# Side-chain swaps in a nanobody against a GGDEF domain-containing protein

The target is a GGDEF domain-containing protein from an Oscillospiraceae bacterium.

Target sequence: MEKFPAGRTEAGLSAIKRDLKEAPAEKGAYFCDYETFKSLYRTQARLLMRSGRAVAVALLWLLDAKGRALSGPAAAPVVRLLKRDILLSLRRSDTVAACGDARFIAILPLTDCRNAERAMQRIARRFEGDCGQGGIQIIYKLGPVEPLEKLNPGSACPAAYRRS

Starting nanobody, numbered sequentially along the chain: QVQLQESGGGLVQAGGSLRLSCAASGQTSRIYTMGWFRQAPGKEREFVALIAFRLDNTYYADSVQGRFTISRDNAETTVYLQMNSLKPEDTAVYYCAASSWIVGGHPEAFDYWGQGTQVTVSS

Predicted structure:
């Protein structure tokens, strides 16, 4: 962790500004750890009360031909492929995290459920075309992000990241 | 918390038609997707059709495209499967399924299932 220059207010502000800049990234969505993702999700839920703008959340995961979870070293190449296909199929403003061995969660700001479904279908088609292993199945669930203060039974979707 | 009841199954001659209904009860305001699956003896459960309520999008398995139509009653949480030009290979138990999410046609994405209704197509 870099230290701020001592005793120079203008230099300190310039250092902070540089520290906050993101280097140009490759194409696709921002990938982060799940702890960071949870904070970003909560920020989006808070913002919904003020903006009224649609935000979608989606869960994507892999199963084998018998509907069992993929795990272990043999699954790693296909899980990496799914991660790549998710990131490249989403916008730079979208955020993705891993939340299980072969499971990913995404936040899609300024995206209603219709456009989110198109994005999920595009990811599934790309992955199916890229995956050479027969029988690997991609599953998704999606819905709108809910404001933090209320979860009404009539809400458009329940919490997106719960699956059993 | 959600119960699904299928009806409309039965015996029909090849080339005939049947209409299946699935009524949802309980906490139905949370349902975003309903669909139909089928299972012939000794085979895996197979996707047939689904409808996403908020989107009014419909999706069909290739094997039924053009012959089957899924629809819904907006006043009730009820979906229908109109099955035309039936073939002996359509013989199966047909299951209604529902999800609180907008999902694709994989059975693991569905949270609620009906008991099934038998459809038998004779030659």
């Amino acid at each position: 962790m870099e230290k701020f220059p001592a005793g120079r207010t203008e230099a300190g502000l310039s250092a902070i500004k540089r520290d906050l800049k993101e280097a140009p990234a490759e194409k696709g969505a921002y990938f982060c750890d799940y702890e960071t993702f949870k904070s970003l999700y909560r920020t989006q839920a808070r913002l919904l009360m003020r903006s009224g703008r649609a935000v979608a959340v989606a869960l994507l995961w892999l199963l084998d031909a018998k509907g069992r979870a993929l795990s272990g070293p043999a699954a790693a190449p296909v899980v990496r492929l799914l991660k790549r296909d998710i990131l490249l199929s989403l916008r730079r403003s979208d955020t993705v995290a891993a939340c299980g061995d072969a499971r990913f969660i995404a936040i899609l700001p300024l995206t209603d459920c219709r456009n989110a479904e198109r994005a999920m279908q595009r990811i599934a088609r790309r992955f199916e075309g890229d995956c050479g292993q027969g029988g690997i199945q991609i599953i998704y669930k999606l819905g709108p992000v809910e404001p933090l203060e209320k979860l009404n039974p009539g809400s458009a979707c329940p919490a997106a990241y719960r699956r059993s | 918390q959600v119960q699904l009841q299928e009806s409309g199954g039965g015996l029909v001659q090849a080339g005939g038609s049947l209409r299946l209904s699935c009524a949802a009860s309980g906490q139905t305001s949370r349902i975003y997707t309903m669909g139909w699956f089928r299972q012939a003896p000794g085979k895996e459960r197979e996707f047939v059709a689904l409808i996403a309520f908020r989107l009014d999008n419909t999706y069909y398995a290739d094997s039924v495209q053009g012959r089957f139509t899924i629809s819904r009653d907006n006043a009730e949480t009820t979906v229908y499967l109109q099955m035309n030009s039936l073939k002996p290979e359509d013989t199966a138990v047909y299951y209604c399924a529902a999800s609180s999410w907008i999902v694709g046609g994989h059975p693991e994405a569905f949270d609620y299932w009906g008991q099934g209704t038998q459809v038998t197509v004779s030659s």

All structures and outcomes described here are model predictions, and none comes from an experiment.

## Tyr32→Pro/Leu55→Met

The first mutant combines Tyr32→Pro in CDR1 with Leu55→Met in CDR2, and it is predicted to bind much more weakly than the starting design. Originally, Tyr32 has no steady partner, while Leu55 rests against the target's helical residues Cys113, Arg114 and Glu117 and makes a backbone hydrogen bond to Arg114. The mutant cannot be placed reliably on the target. Proline may distort CDR1, or methionine may fit the helix poorly, but the effects cannot be separated.

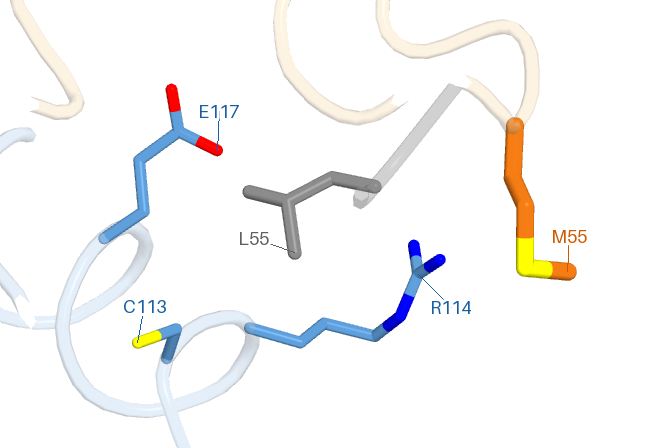
Leu55→Met overlaid on the earlier pose near target Cys113, Arg114 and Glu117, with the old side chain gray, the new one orange and target residues blue. Only one of the repeated predictions is pictured each time, with dashes for its possible hydrogen bonds; the text goes by what most predictions agree on, which may be fewer bonds.

## Asn57→Asp

With Asn57→Asp in CDR2, the nanobody ranks far lower than the starting design. Asn57 hydrogen-bonds to target Arg114 and Glu117, whereas the mutant has no dependable binding geometry. Aspartate keeps the shape of asparagine but replaces its hydrogen-bond donor with a negative charge, which plausibly repels Glu117.

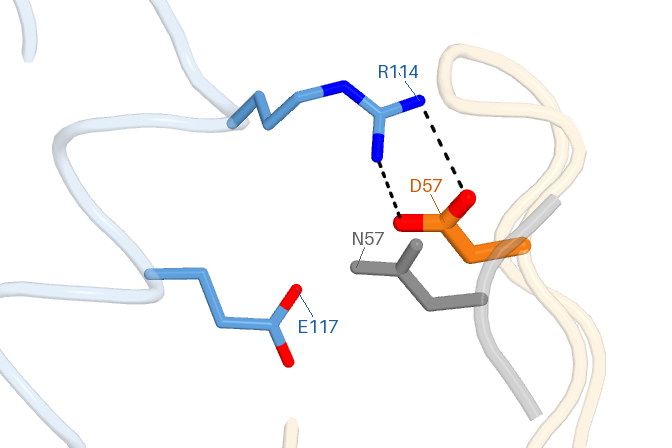
Asn57→Asp beside target Arg114 and Glu117.

## Ile102→Leu

The CDR3 swap Ile102→Leu is predicted to be very harmful. Ile102 touches target Cys113 and Glu117 on the helix and Leu142 on a strand, and its backbone hydrogen-bonds to that of Leu142. No convincing complex emerges with leucine. Because these side chains are isomers, the position probably depends on shape, or on the preference of β-branched isoleucine for an extended backbone.

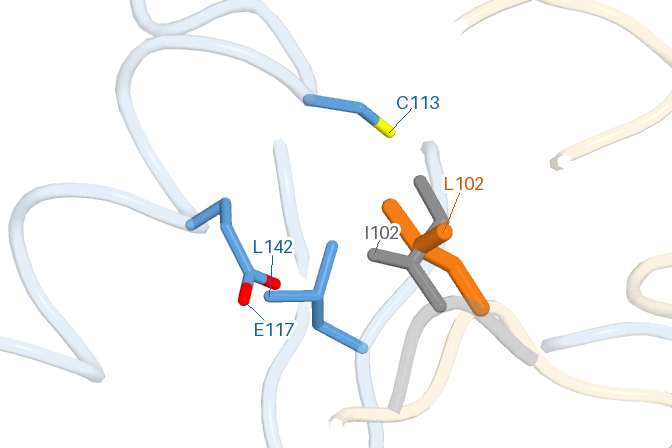
Ile102→Leu with target Cys113, Glu117 and Leu142.

## Ala52→Asn

Ala52→Asn, in CDR2, gives a better predicted binder, which becomes the current lead. Neither residue contacts the target steadily. The nanobody shifts its position, and its Asn57 gives up the hydrogen bond to target Arg114. The contacts do not explain the gain, which may arise indirectly through the conformation of the loop.

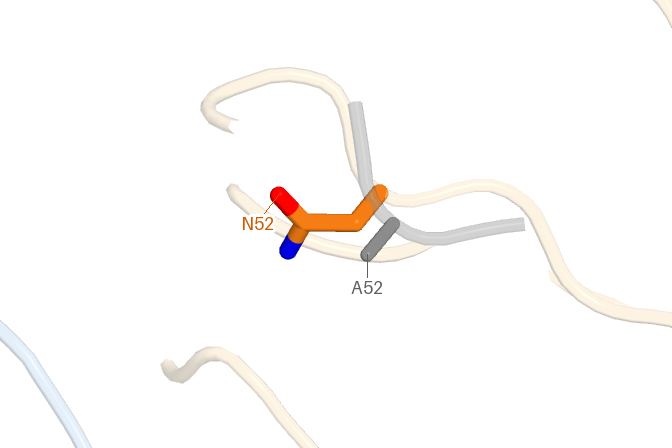
Ala52→Asn, with no target residue near enough to be drawn.

## Leu55→Phe/Ile102→Leu

Adding Leu55→Phe in CDR2 and Ile102→Leu in CDR3 sends the design far below the current lead in rank. In the lead, Leu55 lies along the target helix and Ile102 bridges target Cys113 and Leu142; the mutant's placement is uncertain. Ile102→Leu is damaging by itself in the starting design and could account for this result, so little can be concluded about phenylalanine.

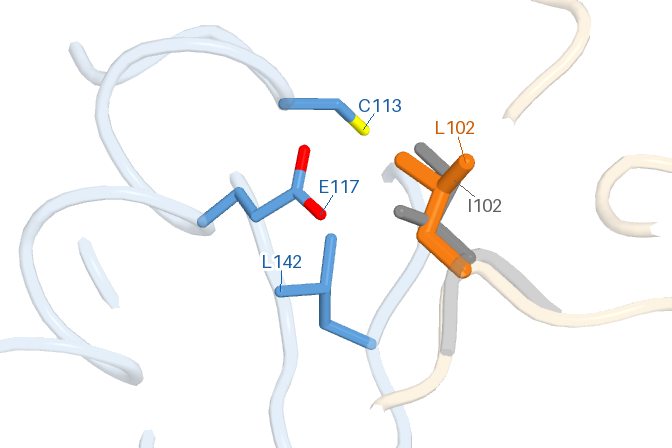
The Ile102→Leu swap of this pair, near target Cys113, Glu117 and Leu142.

## Leu55→Trp

The mutant carrying Leu55→Trp is predicted to bind far more weakly. Tryptophan still meets target Cys113 and Arg114, but it lacks leucine's contact with Glu117 and the backbone hydrogen bond to Arg114. Binder Ile102 now reaches Glu117, evidently without compensating. The bulky indole may prevent the CDR2 backbone from settling against the helix.

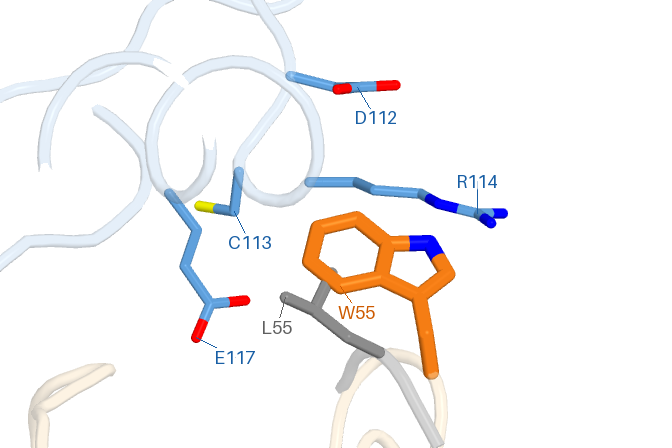
Leu55→Trp among target Asp112, Cys113, Arg114 and Glu117.

## Tyr32→Leu

Tyr32→Leu in CDR1 yields a poorer predicted binder and is not kept. In the current lead, Tyr32 leans on target Pro144, a common pairing of an aromatic ring with proline. The shorter leucine makes no steady contact. Binder Leu55 also loses touch with target Glu117, and binder Tyr59 loses its hydrogen bond to target Gln121, suggesting that a change in CDR1 can disturb the seating of CDR2.

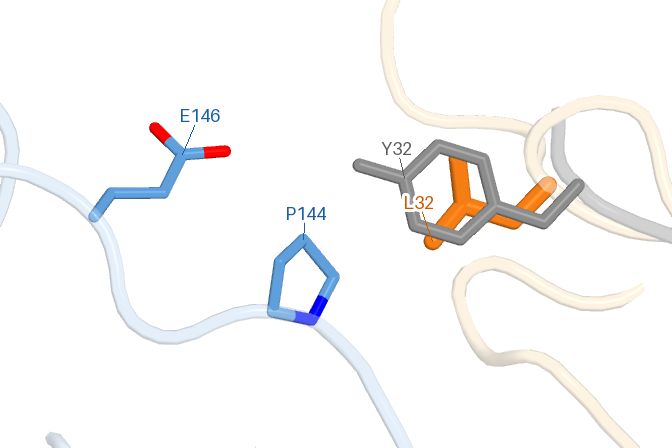
Tyr32→Leu near target Pro144 and Glu146.

## Tyr32→Leu/Ser99→Thr

When Tyr32→Leu comes with Ser99→Thr in CDR3, the mutant ranks higher, and both swaps pass into the current lead. Leu32 only grazes target Pro144, where tyrosine lies against it, and neither serine nor threonine at position 99 has a steady target contact.

Since Tyr32→Leu alone lowers the rank of the same parent, threonine makes the difference in this background, although its effect alongside Tyr32 is untested. The target contacts offer no explanation. One possibility is that the added methyl group improves packing within the nanobody at the base of CDR3.

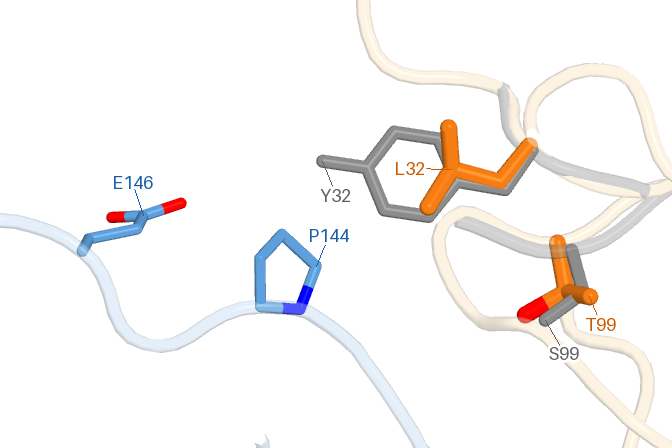
Tyr32→Leu/Ser99→Thr, shown with target Pro144 and Glu146.

## Glu108→Ala

After Glu108→Ala in CDR3, the nanobody is predicted to bind more tightly and takes over as the current lead. Glu108 sits against target Leu63, whereas alanine just brushes Trp61, Leu63 and Ile139. These strand residues form a hydrophobic patch that offers a carboxylate little in return for lost water. Removing the charge therefore seems a likelier source of the gain than any new packing.

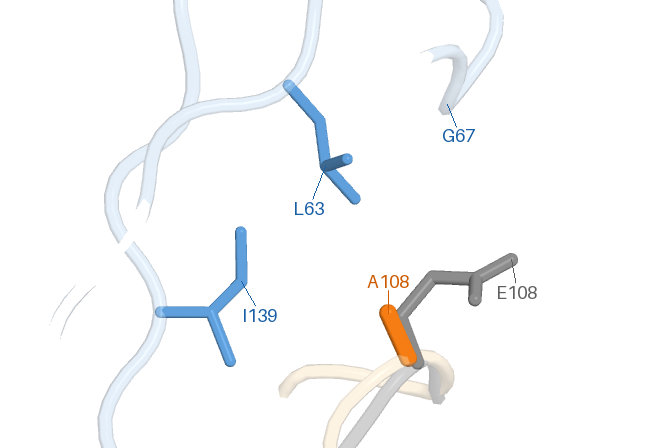
Glu108→Ala beside target Leu63, Gly67 and Ile139.

## Trp101→Gln

Trp101→Gln in CDR3 is predicted to be severely harmful. The tryptophan covers the target strand across Lys141, Leu142 and Gly143, while glutamine reaches only Lys141. Binder Arg54 also parts from target Cys113, although Ile102 gains contact with target Glu117. A broad, flat ring probably suits the backbone left exposed around a glycine in a way that a flexible, polar side chain cannot.

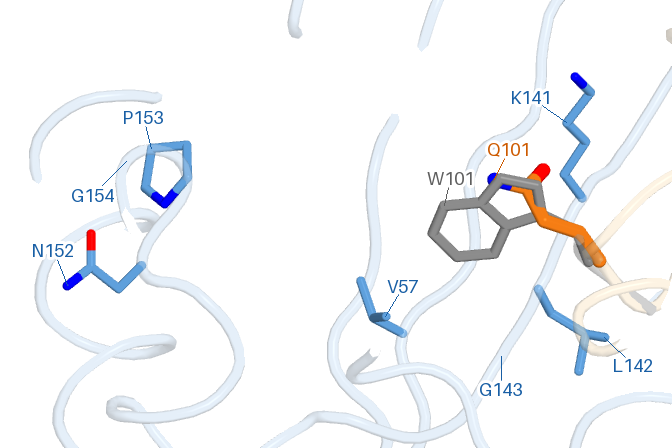
Trp101→Gln with nearby target residues, including Val57, Lys141, Leu142 and Gly143.

## Ala108→Val

A far poorer predicted binder results from Ala108→Val. Locally the change looks attractive: valine presses against target Leu63 and Ile139, which alanine only skims, and binder Ala109 gains a backbone hydrogen bond to target Lys141. In CDR2, however, Arg54 leaves target Cys113, Asn57 loses its hydrogen bond to target Glu117, and Tyr59 no longer lies against that glutamate. The branched side chain may engage the strands at the expense of the fit to the helix.

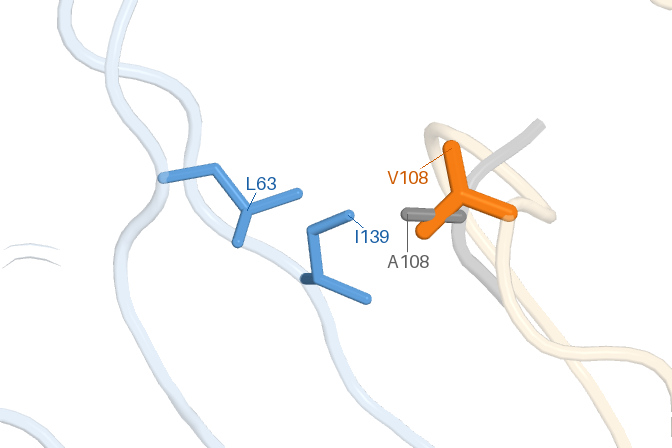
Ala108→Val next to target Leu63 and Ile139.

## Ile102→Phe

The Ile102→Phe mutant ranks much lower than the current lead. Phenylalanine preserves the contacts with target Cys113 and Leu142, including the backbone pairing. The losses fall on CDR2, where Arg54 separates from target Cys113 and Pro144, and Leu55 from target Glu117. The larger ring may crowd the neighbouring loop. Together with the leucine result, this suggests that hydrophobicity alone is insufficient here.

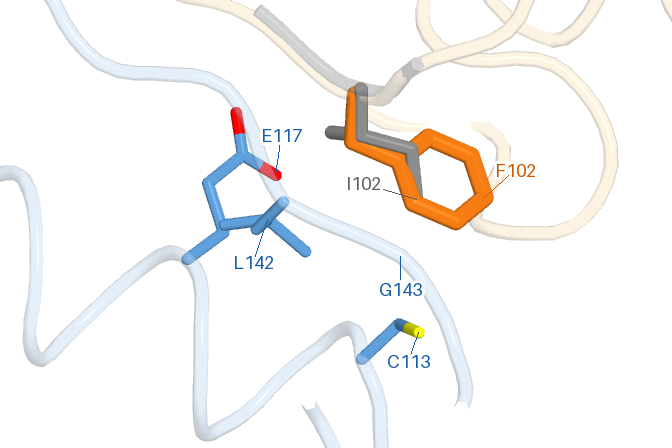
Ile102→Phe among target Cys113, Glu117, Leu142 and Gly143.

## Trp101→Leu/Ala108→Pro

Together, the CDR3 swaps Trp101→Leu and Ala108→Pro are predicted to be highly harmful. The lead has Trp101 spread over target Lys141 to Gly143 and Ala108 at the edge of the hydrophobic patch, but the mutant has no trustworthy bound structure. Leucine offers less surface than tryptophan, and proline restricts the backbone; either or both could be responsible.

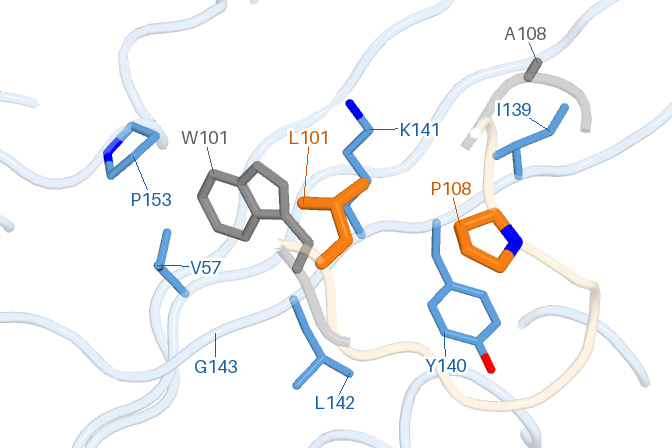
Trp101→Leu/Ala108→Pro overlaid on the earlier pose, with target Val57, Ile139 to Gly143, and Pro153.

## Leu55→Tyr/Trp101→Arg

With Leu55→Tyr in CDR2 and Trp101→Arg in CDR3, the nanobody is predicted to bind much more weakly. These swaps replace both the leucine on the target helix and the tryptophan on the strand, and the resulting complex is too uncertain to interpret. Tyrosine may be too bulky, and arginine would bring positive charge near target Lys141, but neither swap is tested alone.

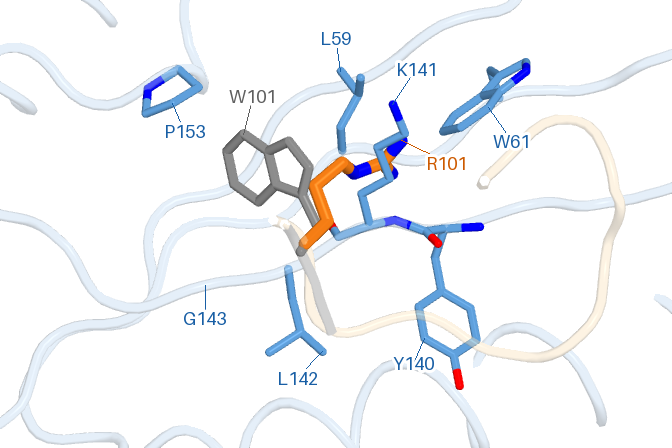
Trp101→Arg overlaid on the earlier pose, near target residues including Trp61 and Tyr140 to Gly143.

## Tyr59→Asn/Ala109→Tyr

Pairing Tyr59→Asn in CDR2 with Ala109→Tyr in CDR3 makes a much poorer predicted binder. In the current lead, Tyr59 rests on target Glu117 and hydrogen-bonds to it and to Gln121, while Ala109 lightly contacts target Trp61 and Ile139 to Lys141. The mutant finds no well-defined position. Asparagine may be too short to reach the helix, or the new tyrosine too large for the space beside the strands.

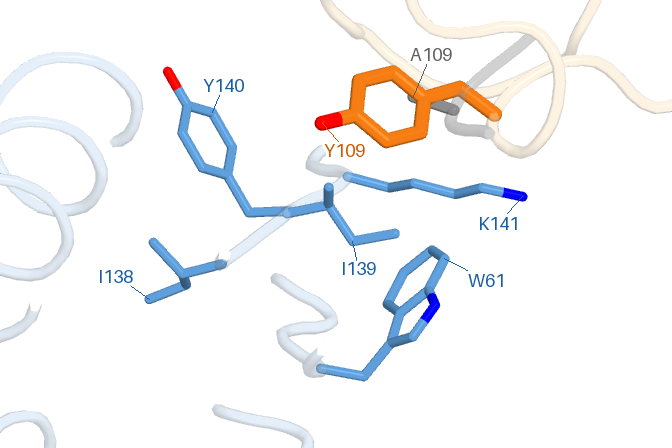
Ala109→Tyr with target Trp61 and Ile138 to Lys141.

## Arg54→Phe/Val103→Ile

The combination of Arg54→Phe in CDR2 and Val103→Ile in CDR3 ranks far lower. Each new residue keeps its predecessor's partners: target Cys113 and Pro144 for position 54, and target Lys141 for position 103. Elsewhere, binder Ala109 gains contact with Lys141 and Trp101 slips off target Gly143. Such modest changes do not readily explain so large a drop, and neither swap can be singled out.

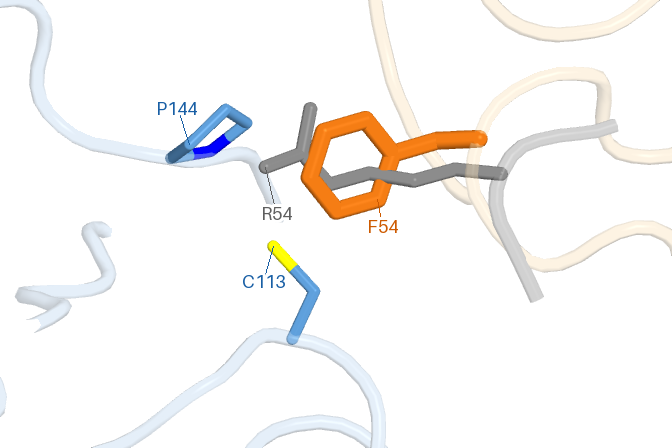
Arg54→Phe beside target Cys113 and Pro144.

## Leu55→Thr/His106→Phe

Leu55→Thr in CDR2 and His106→Phe in CDR3 produce a mutant that is predicted to bind far more weakly. Threonine touches target Arg114 and hydrogen-bonds to Glu117, but lacks leucine's contact with Cys113 and its backbone bond to Arg114. Phenylalanine scarcely reaches target Gln137 and Ile139, where histidine fits closely and hydrogen-bonds to Gln137.

The nanobody also shifts. Its Gly104 gains a backbone pairing with target Tyr140, while Arg54 and Tyr59 lose their packing against target Pro144 and Glu117, respectively. The new hydrogen bonds apparently cannot offset these losses, though the share of each swap is unknown.

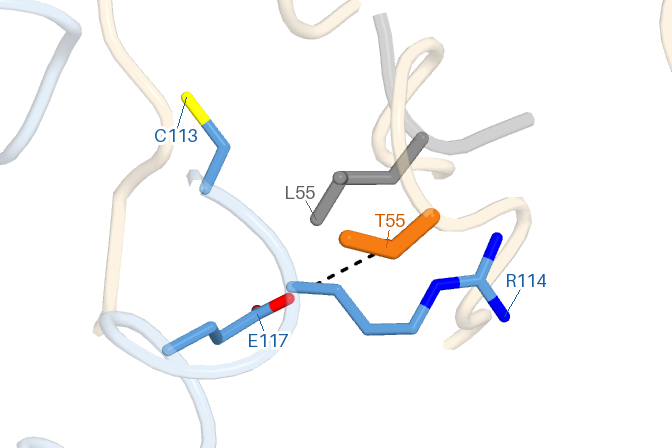
Leu55→Thr with target Cys113, Arg114 and Glu117.

## The final design: Tyr32→Leu/Ala52→Asn/Ser99→Thr/Glu108→Ala

The best design overall carries Tyr32→Leu, Ala52→Asn, Ser99→Thr and Glu108→Ala. It ranks far higher than the starting nanobody, and its interface is predicted with confidence.

Final sequence: QVQLQESGGGLVQAGGSLRLSCAASGQTSRILTMGWFRQAPGKEREFVALINFRLDNTYYADSVQGRFTISRDNAETTVYLQMNSLKPEDTAVYYCAATSWIVGGHPAAFDYWGQGTQVTVSS

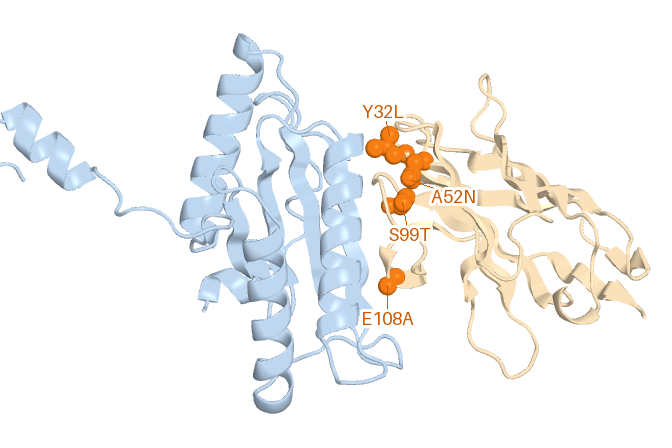
The final complex, with the target pale blue, the binder pale orange and the side chains that differ from the start as orange spheres.

## What the target wants from a binder

The predictions favor a binder that holds the target's helix and adjacent strands at once. On the helix, CDR2 supplies a medium-sized aliphatic Leu55 against Cys113, Arg114 and Glu117, a neutral hydrogen-bond donor in Asn57 for Glu117, and a long, polar aromatic in Tyr59 for Glu117 and Gln121. Binder Arg54 spans target Cys113 and Pro144.

On the strands, the favored CDR3 has a broad aromatic Trp101 over target Lys141 to Gly143 and a β-branched Ile102 whose backbone pairs with target Leu142. Binder Val103 lies against target Lys141, Asp111 forms a salt bridge with that lysine, and His106 offers a polar ring to target Gln137 and Ile139. The preferences at binder positions 54, 59, 103 and 106 are less certain because these change only in paired swaps, and Asp111 is never varied.

The predicted gains come from the margins of this interface: a small, uncharged alanine at binder position 108, asparagine at 52, and threonine at 99 alongside Leu32. The predictions argue against tryptophan's bulk at 55, negative charge at 57 or 108, loss of the ring at 101, and a reshaped or enlarged side chain at 102. They also disfavor closer local packing, as with valine at 108, when it comes with a loss of CDR2 contacts on the helix.